Antibody Fv variants against the addiction module toxin RelE

The target is the addiction module toxin RelE: MTYKAQYKASVKKDLRRIDKKEAKKILDIIKSELADNPGKGKMLTGEYSELYLYRVGNYRIVYALLKESILILRIGHRKSIYI

The starting Fv, with each chain numbered sequentially, is: VH: EVQLVQSGAEVKKPGASVKVSCKASGYTSTSLSIHWVRQAPGQGLEWIGYIAASLRIITYARKFQGRVTMTADTSTSTVYMELSSLRSEDTAVYYCARPSVSLANSLYYWGQGTLVTVSS VL: DVQVTQSPSSLSASVGDRVTITCRSSQSLQYSRAKIYYSWYLHKPGKAPQLLIYEVSNRASGVPDRFSGSGSGTDFTLTISSLQPEDFATYYCQQRFLFPITFGQGTKVEIK

Co-folded model of the target and the binder:
């Protein structure tokens, strides 16, 4: 199953708040690991049933599954995204 | 007890906008996560979009992209759905709904509905 | 988007009848590690929708035992084992595994 990563406009703002080396690592993981296996993330607990979480070090990627894509909704430090 | 109370019925002309509120009460979590669903006369349930206020995530169904805006006031536990450029086919009952964690985040809590009538 | 097709669109039944409603999604709603987030709702005119079944087969709080759900892959079923007067309503299935959430078009259950 081949998935394409899509990004909400707000994610550009999120990435500007992240160190460039960490941001590149996060984007590489999205393109390689999540695109290959979108189910790798964990469905969020709480009231977020359509949303998935994937962790990269101290950072969290919040995304949704589309038919043939993953949609990245937020990226941020674990201190900025409580779940 | 968890309750969702919506604003009252609205009558609008084509081209106008409507803003429906949904106030959550009885809630023990600090997150404010609300779906909006509508039902037009003779039609089924239609998902409009979703706001997860504490995560600052807002997502709309493709059909409504560009015409719908969802906002939240976390201090009053209230979310708003504004639909612009109204057409007669936007006549519907609009519901807010909230997931229940204990029910695998299924939409268990529903507002009473807000009738929006769009007529010339 | 994932299409969810309900059948039948309507049916007439008597109190005590066994009623079966089927939904088919245009795509399988399973990943290797994901749960199947498939729900059933009851909706009466003038009232908000009511959750009946979540995660395919689990009854929501306060839902009588006569309601049961089953299914996997693309095919899902709601069964009412012995229809009661309060069960005359429109029923909707819903998938929320793939974004966006989609509802079936509804099945109206009417008194014969």
């Amino acid at each position: 199953m081949t998935y394409k990563a899509q990004y909400k406009a707000s994610v550009k703002k999120d990435l500007r708040r992240i160190d460039k080396k960490e941001a590149k690592k996060i984007l590489d993981i999205i393109k390689s690991e999540l695109a290959d296996n979108p189910g790798k993330g964990k469905m969020l607990t709480g009231e977020y049933s359509e949303l998935y979480l994937y962790r990269v070090g101290n950072y969290r990627i919040v995304y949704a599954l589309l038919k043939e894509s993953i949609l990245i909704l937020r990226i941020g430090h674990r201190k900025s995204i409580y779940i | 007890e968890v309750q969702l109370v919506q604003s009252g019925a609205e009558v609008k002309k084509p081209g106008a906008s409507v803003k429906v509120s949904c106030k959550a009460s009885g809630y023990t979590s600090t997150s404010l996560s609300i779906h909006w669903v509508r039902q037009a006369p003779g039609q089924g349930l239609e998902w409009i979009g979703y706001i997860a206020a504490s995560l600052r995530i807002i997502t709309y169904a493709r059909k409504f992209q560009g015409r719908v805006t969802m906002t939240a006031d976390t201090s009053t536990s209230t979310v708003y759905m504004e639909l612009s450029s109204l057409r007669s086919e936007d006549t519907a009952v609009y519901y807010c709904a909230r997931p229940s964690v204990s029910l695998a985040n299924s939409l268990y809590y529903w507002g009473q509905g807000t009738l929006v009538t769009v007529s010339s | 988007d994932v299409q969810v097709t309900q059948s039948p669109s309507s049916l007439s039944a008597s109190v005590g009848d066994r009623v079966t409603i089927t939904c088919r999604s245009s795509q399988s709603l399973q990943y290797s590690r994901a749960k199947i987030y498939y729900s059933w709702y009851l909706h009466k005119p003038g009232k908000a929708p009511q959750l009946l079944i979540y995660e395919v087969s689990n009854r929501a709080s306060g839902v009588p035992d006569r309601f049961s759900g089953s299914g996997s892959g693309t095919d899902f079923t709601l069964t009412i084992s012995s229809l009661q007067p309060e069960d005359f309503a429109t029923y909707y299935c819903q998938q929320r595994f793939l974004f966006p959430i989609t509802f079936g078009q509804g099945t109206k259950v009417e008194i014969k």

All structures and changes in binding described here come from computation, not from experiment.

The first mutant changes heavy-chain R to W at position 56, in CDR-H2, and is predicted to bind far worse than the starting design, which remains the incumbent. The arginine lies close to target R17 and R74, so removing its positive charge might be expected to relieve repulsion. The tryptophan cannot be placed reliably, however, and the contacts leave the loss unexplained.

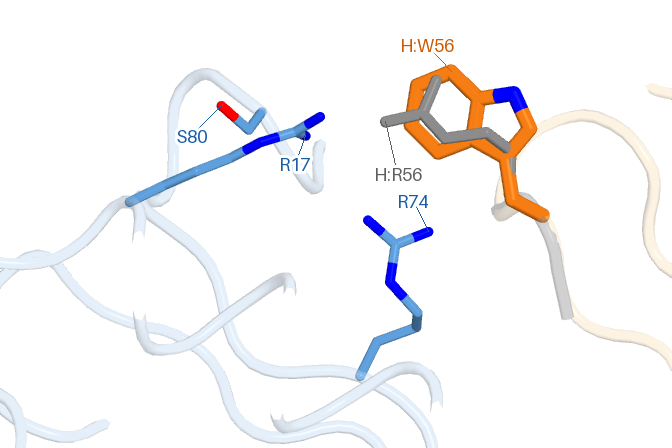
Heavy-chain R to W at position 56, with the old side chain in gray, the new one in orange, and target R17, R74 and S80 in blue. Here and below, any dashes link polar atoms that lie close in one sampled model; the text counts only contacts that most of the models share.

The next mutant pairs heavy-chain P to L at position 99, in CDR-H3, with light-chain I to A at position 101, in CDR-L3. It is predicted to bind worse. In the incumbent, the proline rests against target E47 and the isoleucine against target E50. The mutant's modelled arrangement is uncertain, so a looser loop and lost packing are only possible causes, and neither edit can be singled out.

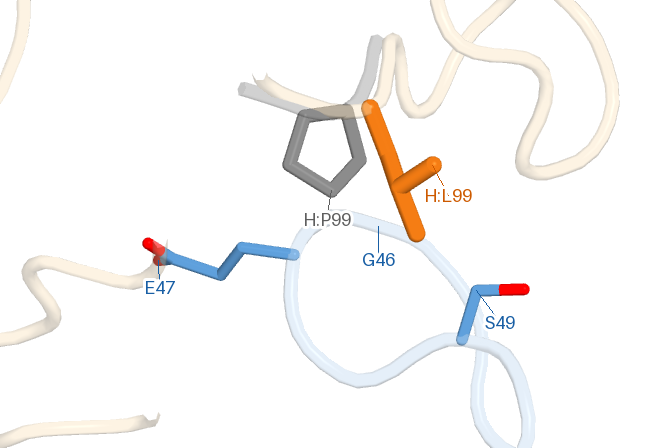
Heavy-chain P to L at position 99, with target G46, E47 and S49.

Heavy-chain S to G at position 54, in CDR-H2, together with light-chain P to I at position 100, in CDR-L3, gives a mutant that is predicted to bind better. The serine's hydrogen bond to target Y48 gives way to one between the backbones of the glycine and target Y82. Light-chain position 100 makes no lasting contact before or after. The Fv also shifts on the target: heavy-chain R56 and T59 gain hydrogen bonds to target R74 and K8 respectively, while heavy-chain S33 and Y50 lose theirs to the backbone of target E47. Both edits add backbone freedom, which may permit the shift, but their effects cannot be separated. Both pass into the new incumbent.

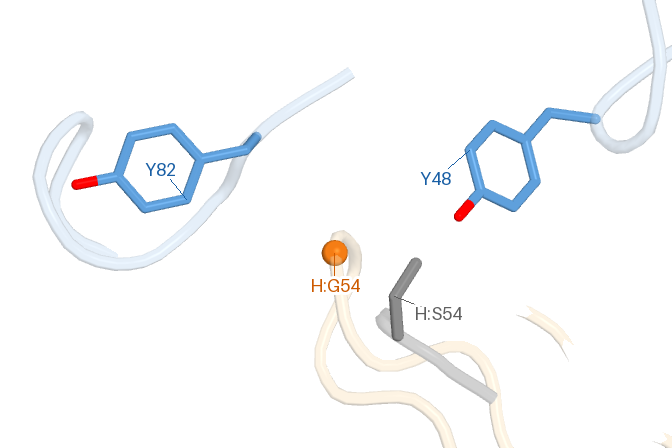
Heavy-chain S to G at position 54, with target Y48 and Y82.

With heavy-chain L to W at position 55 and light-chain L to K at position 98, the Fv is predicted to bind worse. Heavy-chain L55 lies against target Y48 and I83, whereas the tryptophan spreads across L44, Y48, L53, V62, I81 and Y82. The lysine lies along target L66 and L71, where the leucine only grazes A64 and L71. Broader contact thus brings no benefit. The cost may come from placing a charge beside leucines, or from the large ring disturbing CDR-H2, where G54 switches its backbone bond from target Y82 to I83.

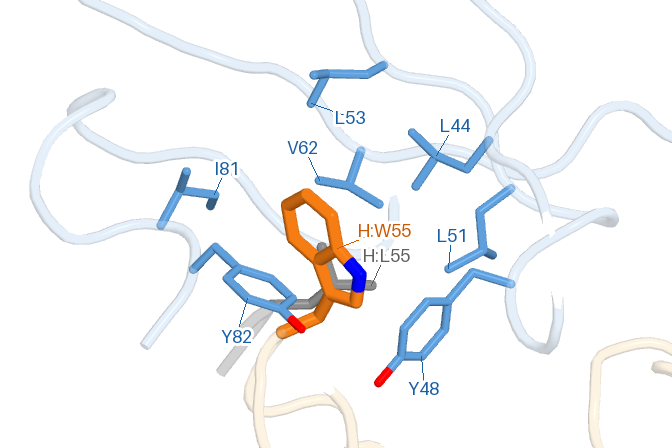
Heavy-chain L to W at position 55, with target L44, Y48, L51, L53, V62, I81 and Y82.

Two light-chain edits, Y to F at position 31 in CDR-L1 and F to L at position 99 in CDR-L3, leave predicted binding about the same. Position 31 moves from target E50 and L66 to K67, and the smaller residue at 99 gives up most of its contact with target L51. Gains elsewhere, including heavy-chain I57 against target L73, may compensate. Neither edit is kept.

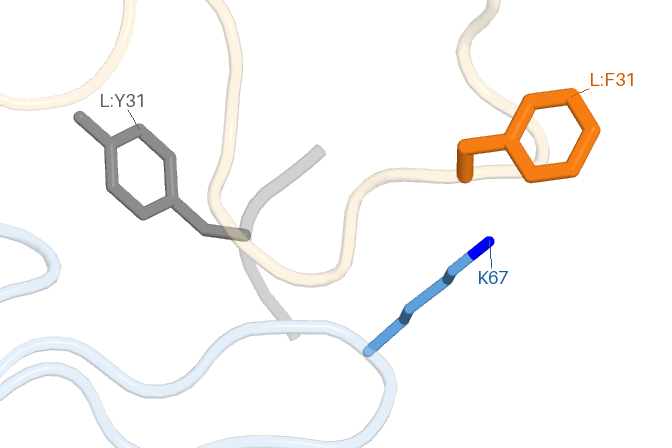
Light-chain Y to F at position 31, with target K67 and the old binder superimposed on the new pose.

Changing heavy-chain A to V at position 104, in CDR-H3, makes no appreciable difference to predicted binding. The alanine touches target G46, and the larger valine reaches E47 as well. Against that, light-chain R33 loses a salt bridge to target E50 and heavy-chain T59 loses its hydrogen bond to target K8. The incumbent stands.

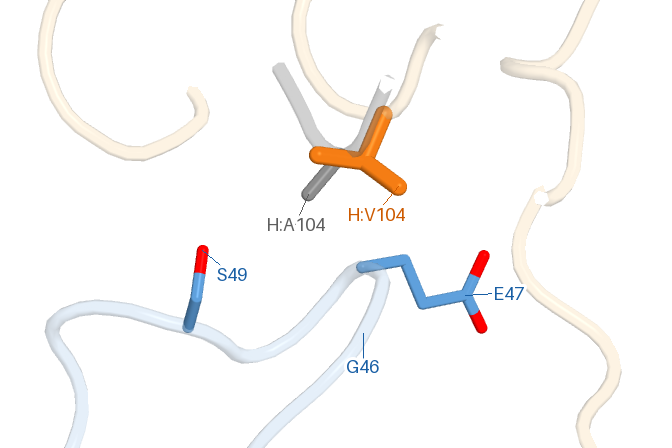
Heavy-chain A to V at position 104, with target G46, E47 and S49.

A mutant carrying only light-chain Y to S at position 31 is predicted to bind about as well as the incumbent, and is not retained. The tyrosine packs against target E50 and L66, while the serine just brushes K67. The ring therefore seems dispensable in this pose.

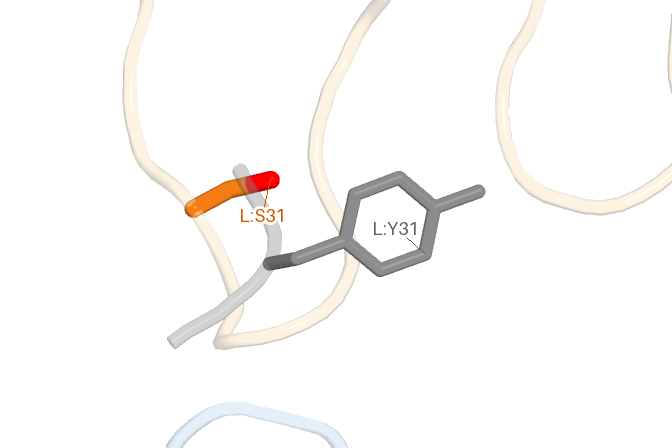
Light-chain Y to S at position 31, with the old binder superimposed on the new pose and no target residue near enough to draw.

When heavy-chain G to P at position 54 accompanies light-chain Y to S at position 31, predicted binding is again essentially unchanged. The serine here touches target L66. Proline, which has no backbone amide hydrogen, loses the glycine's bond to target Y82 and only skims Y48 and Y82. That bond appears replaceable, perhaps because the backbone of heavy-chain L55 gains one to target R74. Both edits are set aside.

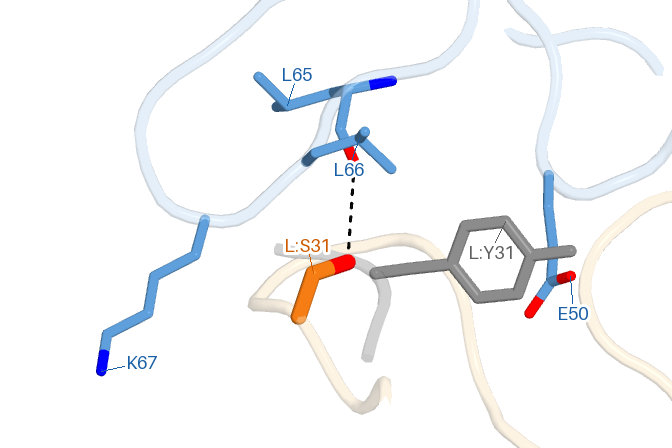
Light-chain Y to S at position 31, with target E50, L65, L66 and K67.

Heavy-chain S to R at position 33, in CDR-H1, yields a mutant predicted to bind worse. The serine scarcely reaches target E47 and Y48, whereas the arginine packs against both and forms a salt bridge with E47. These contacts do not account for the decline. Possibly the long, charged side chain costs more to confine and strip of water than the ion pair returns.

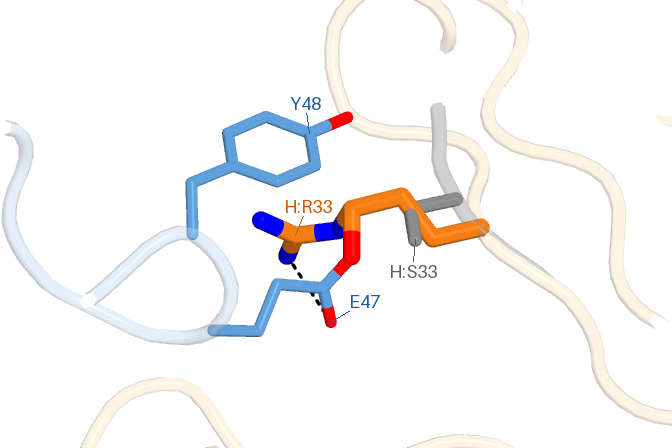
Heavy-chain S to R at position 33, with target E47 and Y48.

The heavy-chain edits G to Y at position 54 and T to E at position 59, both in CDR-H2, have little net effect on predicted binding. The glutamate turns a hydrogen bond with target K8 into a salt bridge. The tyrosine loses the backbone bond to target Y82 and makes only glancing contact with S80, I81 and Y82. The edits may offset each other or may each matter little, and the incumbent is retained.

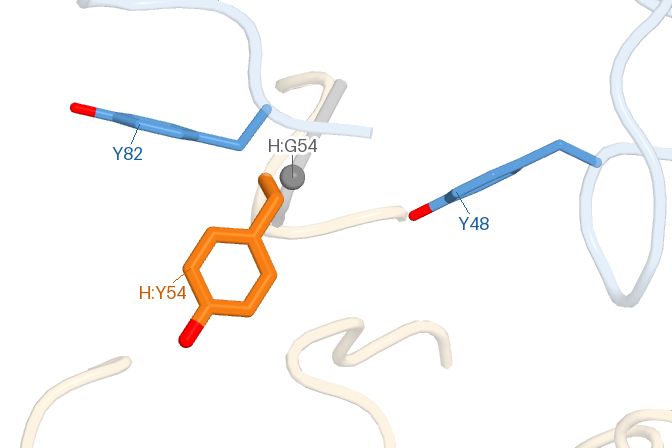
Heavy-chain G to Y at position 54, with target Y48 and Y82.

Combining heavy-chain S to V at position 33 with light-chain Y to S at position 31 produces a mutant that is predicted to bind far better. The valine packs against target E47 and Y48, which the original serine hardly meets, and its backbone hydrogen-bonds to E47. The backbones of heavy-chain G54 and L55 also gain bonds to target Y48 and R74 respectively. Light-chain S31 has no stable contact, and that edit alone is neutral on the same incumbent, so the valine is the likely source of the gain. Its compact, nonpolar branches plausibly suit the target's tyrosine ring and the aliphatic part of the glutamate. This mutant becomes the incumbent, with both edits.

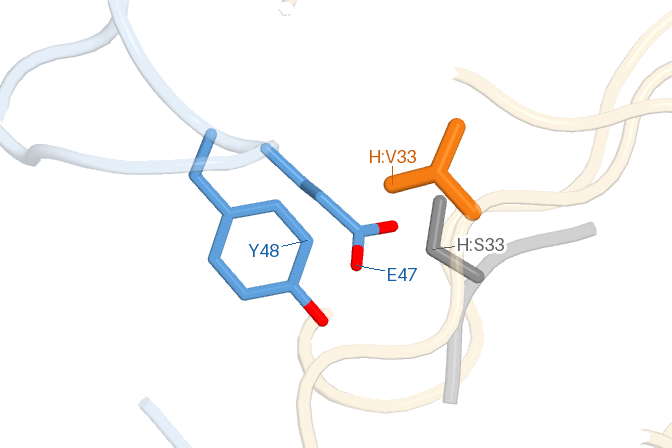
Heavy-chain S to V at position 33, with target E47 and Y48.

Adding heavy-chain A to V at position 104 and light-chain L to W at position 98 makes predicted binding far worse. The valine firms up a faint contact with target G46. The leucine sits on target A64, and the tryptophan extends to L66, L71 and L73 as well, while heavy-chain R56 loses its packing against target S80. Because the valine is neutral on the previous incumbent, suspicion falls on the tryptophan's bulk, although that edit is not tested alone.

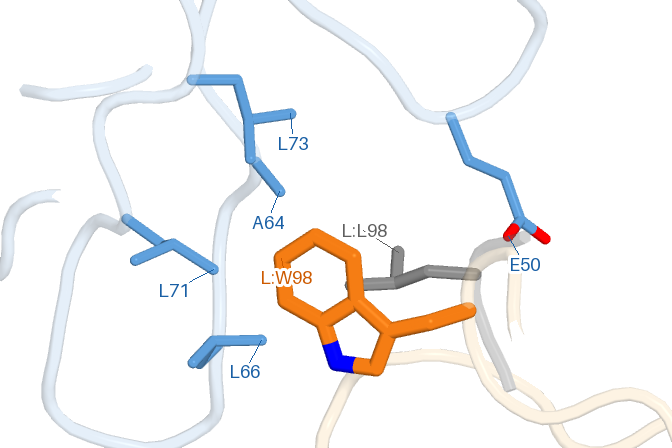
Light-chain L to W at position 98, with target E50, A64, L66, L71 and L73.

The mutant with heavy-chain I to V at position 57 and light-chain F to L at position 99 is also predicted to bind far worse. The valine keeps the isoleucine's contact with target L73 but not R74, and heavy-chain L55 loses its backbone bond to that same arginine. The new leucine only grazes target L51, against which the phenylalanine packs. Trimming both side chains probably loosens the fit. The light-chain edit is tolerated in an earlier pairing, which points toward position 57 without isolating it.

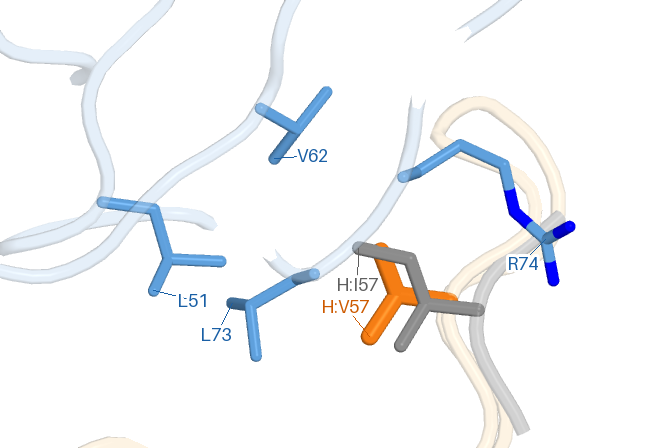
Heavy-chain I to V at position 57, with target L51, V62, L73 and R74.

With light-chain Y to R at position 37, in CDR-L1, the Fv is predicted to bind better. The tyrosine lies against target E50 and hydrogen-bonds to it, and the arginine forms a salt bridge with the same residue. The gain likely comes from supplying an opposite charge at a site already within reach of the carboxylate. The edit is carried into the new incumbent.

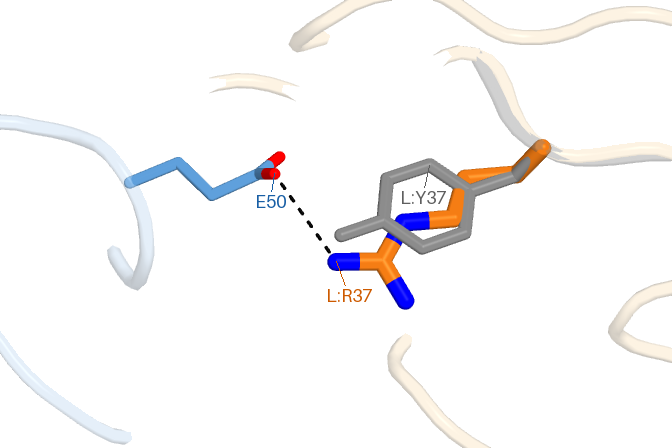
Light-chain Y to R at position 37, with target E50.

Heavy-chain T to V at position 30 and L to G at position 32 together leave predicted binding roughly level. The threonine's faint contact with target Y48 and Y82 disappears, and position 32 stays at the fringe of target E47 and Y48. Neither side chain seems to contribute much, and the edits are dropped.

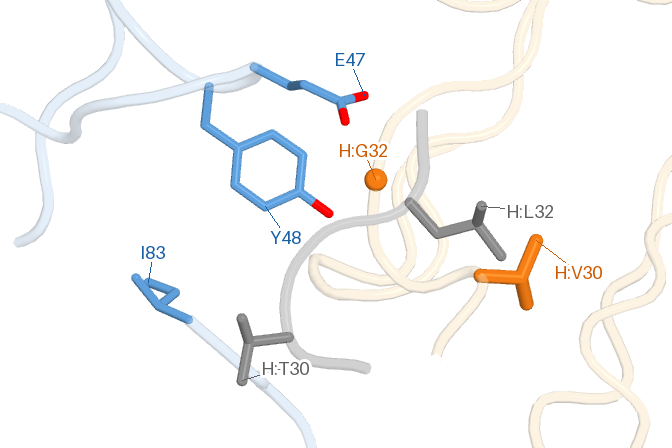
Heavy-chain L to G at position 32 and T to V at position 30, with target E47, Y48 and I83.

After heavy-chain V to A at position 33, the Fv is predicted to bind far worse. The alanine still touches target E47 but lacks the valine's backbone bond to it and the packing against Y48. Farther away, heavy-chain I57 loses its packing on target R74, as does light-chain F99 on target L51. This supports the inference that the valine fills a space that helps seat both chains, and the incumbent keeps it.

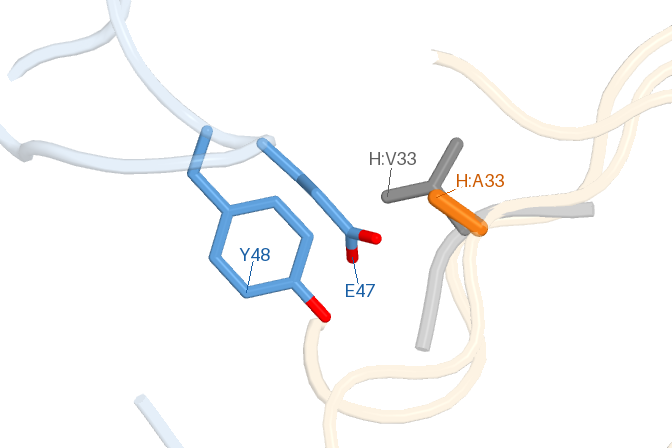
Heavy-chain V to A at position 33, with target E47 and Y48.

Light-chain K to R at position 35, in CDR-L1, gives a mutant predicted to bind much like the incumbent. Both residues hydrogen-bond to target E50 through the backbone, which may be why exchanging one positive side chain for another matters little. The lysine stays.

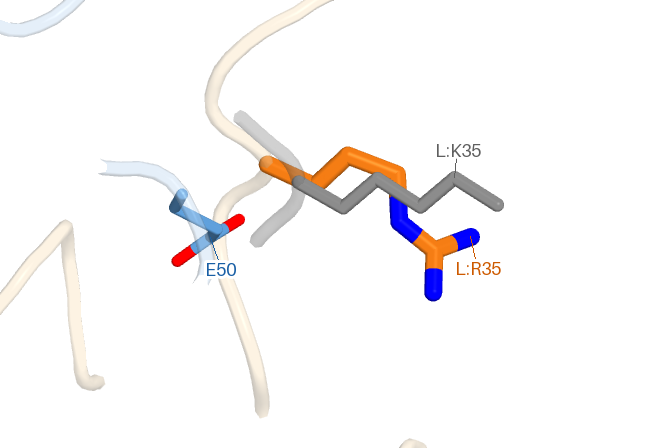
Light-chain K to R at position 35, with target E50.

The best design of the series carries heavy-chain S to V at position 33 and S to G at position 54, with light-chain Y to S at position 31, Y to R at position 37 and P to I at position 100. It is predicted to bind far better than the start, and its interface is modelled with confidence.

Its sequence is: VH: EVQLVQSGAEVKKPGASVKVSCKASGYTSTSLVIHWVRQAPGQGLEWIGYIAAGLRIITYARKFQGRVTMTADTSTSTVYMELSSLRSEDTAVYYCARPSVSLANSLYYWGQGTLVTVSS VL: DVQVTQSPSSLSASVGDRVTITCRSSQSLQSSRAKIRYSWYLHKPGKAPQLLIYEVSNRASGVPDRFSGSGSGTDFTLTISSLQPEDFATYYCQQRFLFIITFGQGTKVEIK

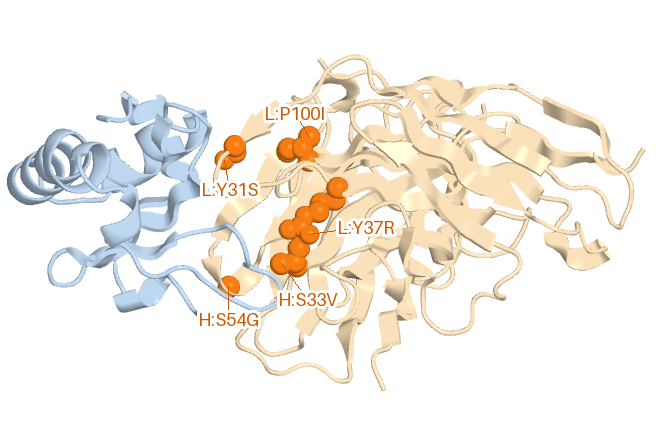
The whole final complex, with the target in pale blue, the binder in pale orange and the side chains that differ from the start as orange spheres.

Against RelE, the predictions favor a close fit around the target loop from G46 to L51. The clearest preferences are a compact, branched, nonpolar residue at heavy-chain position 33, against target E47 and Y48, and an arginine at light-chain position 37, opposite target E50. On the same loop, heavy-chain R98 pairs with target E47, heavy-chain N105 hydrogen-bonds to target G46 and S49, and light-chain F99 covers target L51. Alongside, the aliphatic heavy-chain L55 and I57 lie across target Y48, V62, L73 and R74, while the CDR-H2 backbone supplies hydrogen bonds.

The predictions also favor keeping heavy-chain R56 despite the like charge nearby, and they allow some latitude at light-chain positions 31 and 35 and heavy-chain positions 30, 32 and 104. They disfavor alanine or arginine at heavy-chain position 33 and tryptophan at 56. On the weaker evidence of paired edits, they also disfavor tryptophan at heavy-chain position 55, tryptophan or lysine at light-chain position 98, shortening heavy-chain I57 and light-chain F99 together, and replacing heavy-chain P99 along with light-chain I101. Added bulk or a new salt bridge appears to improve predicted binding only where the side chain suits the space available.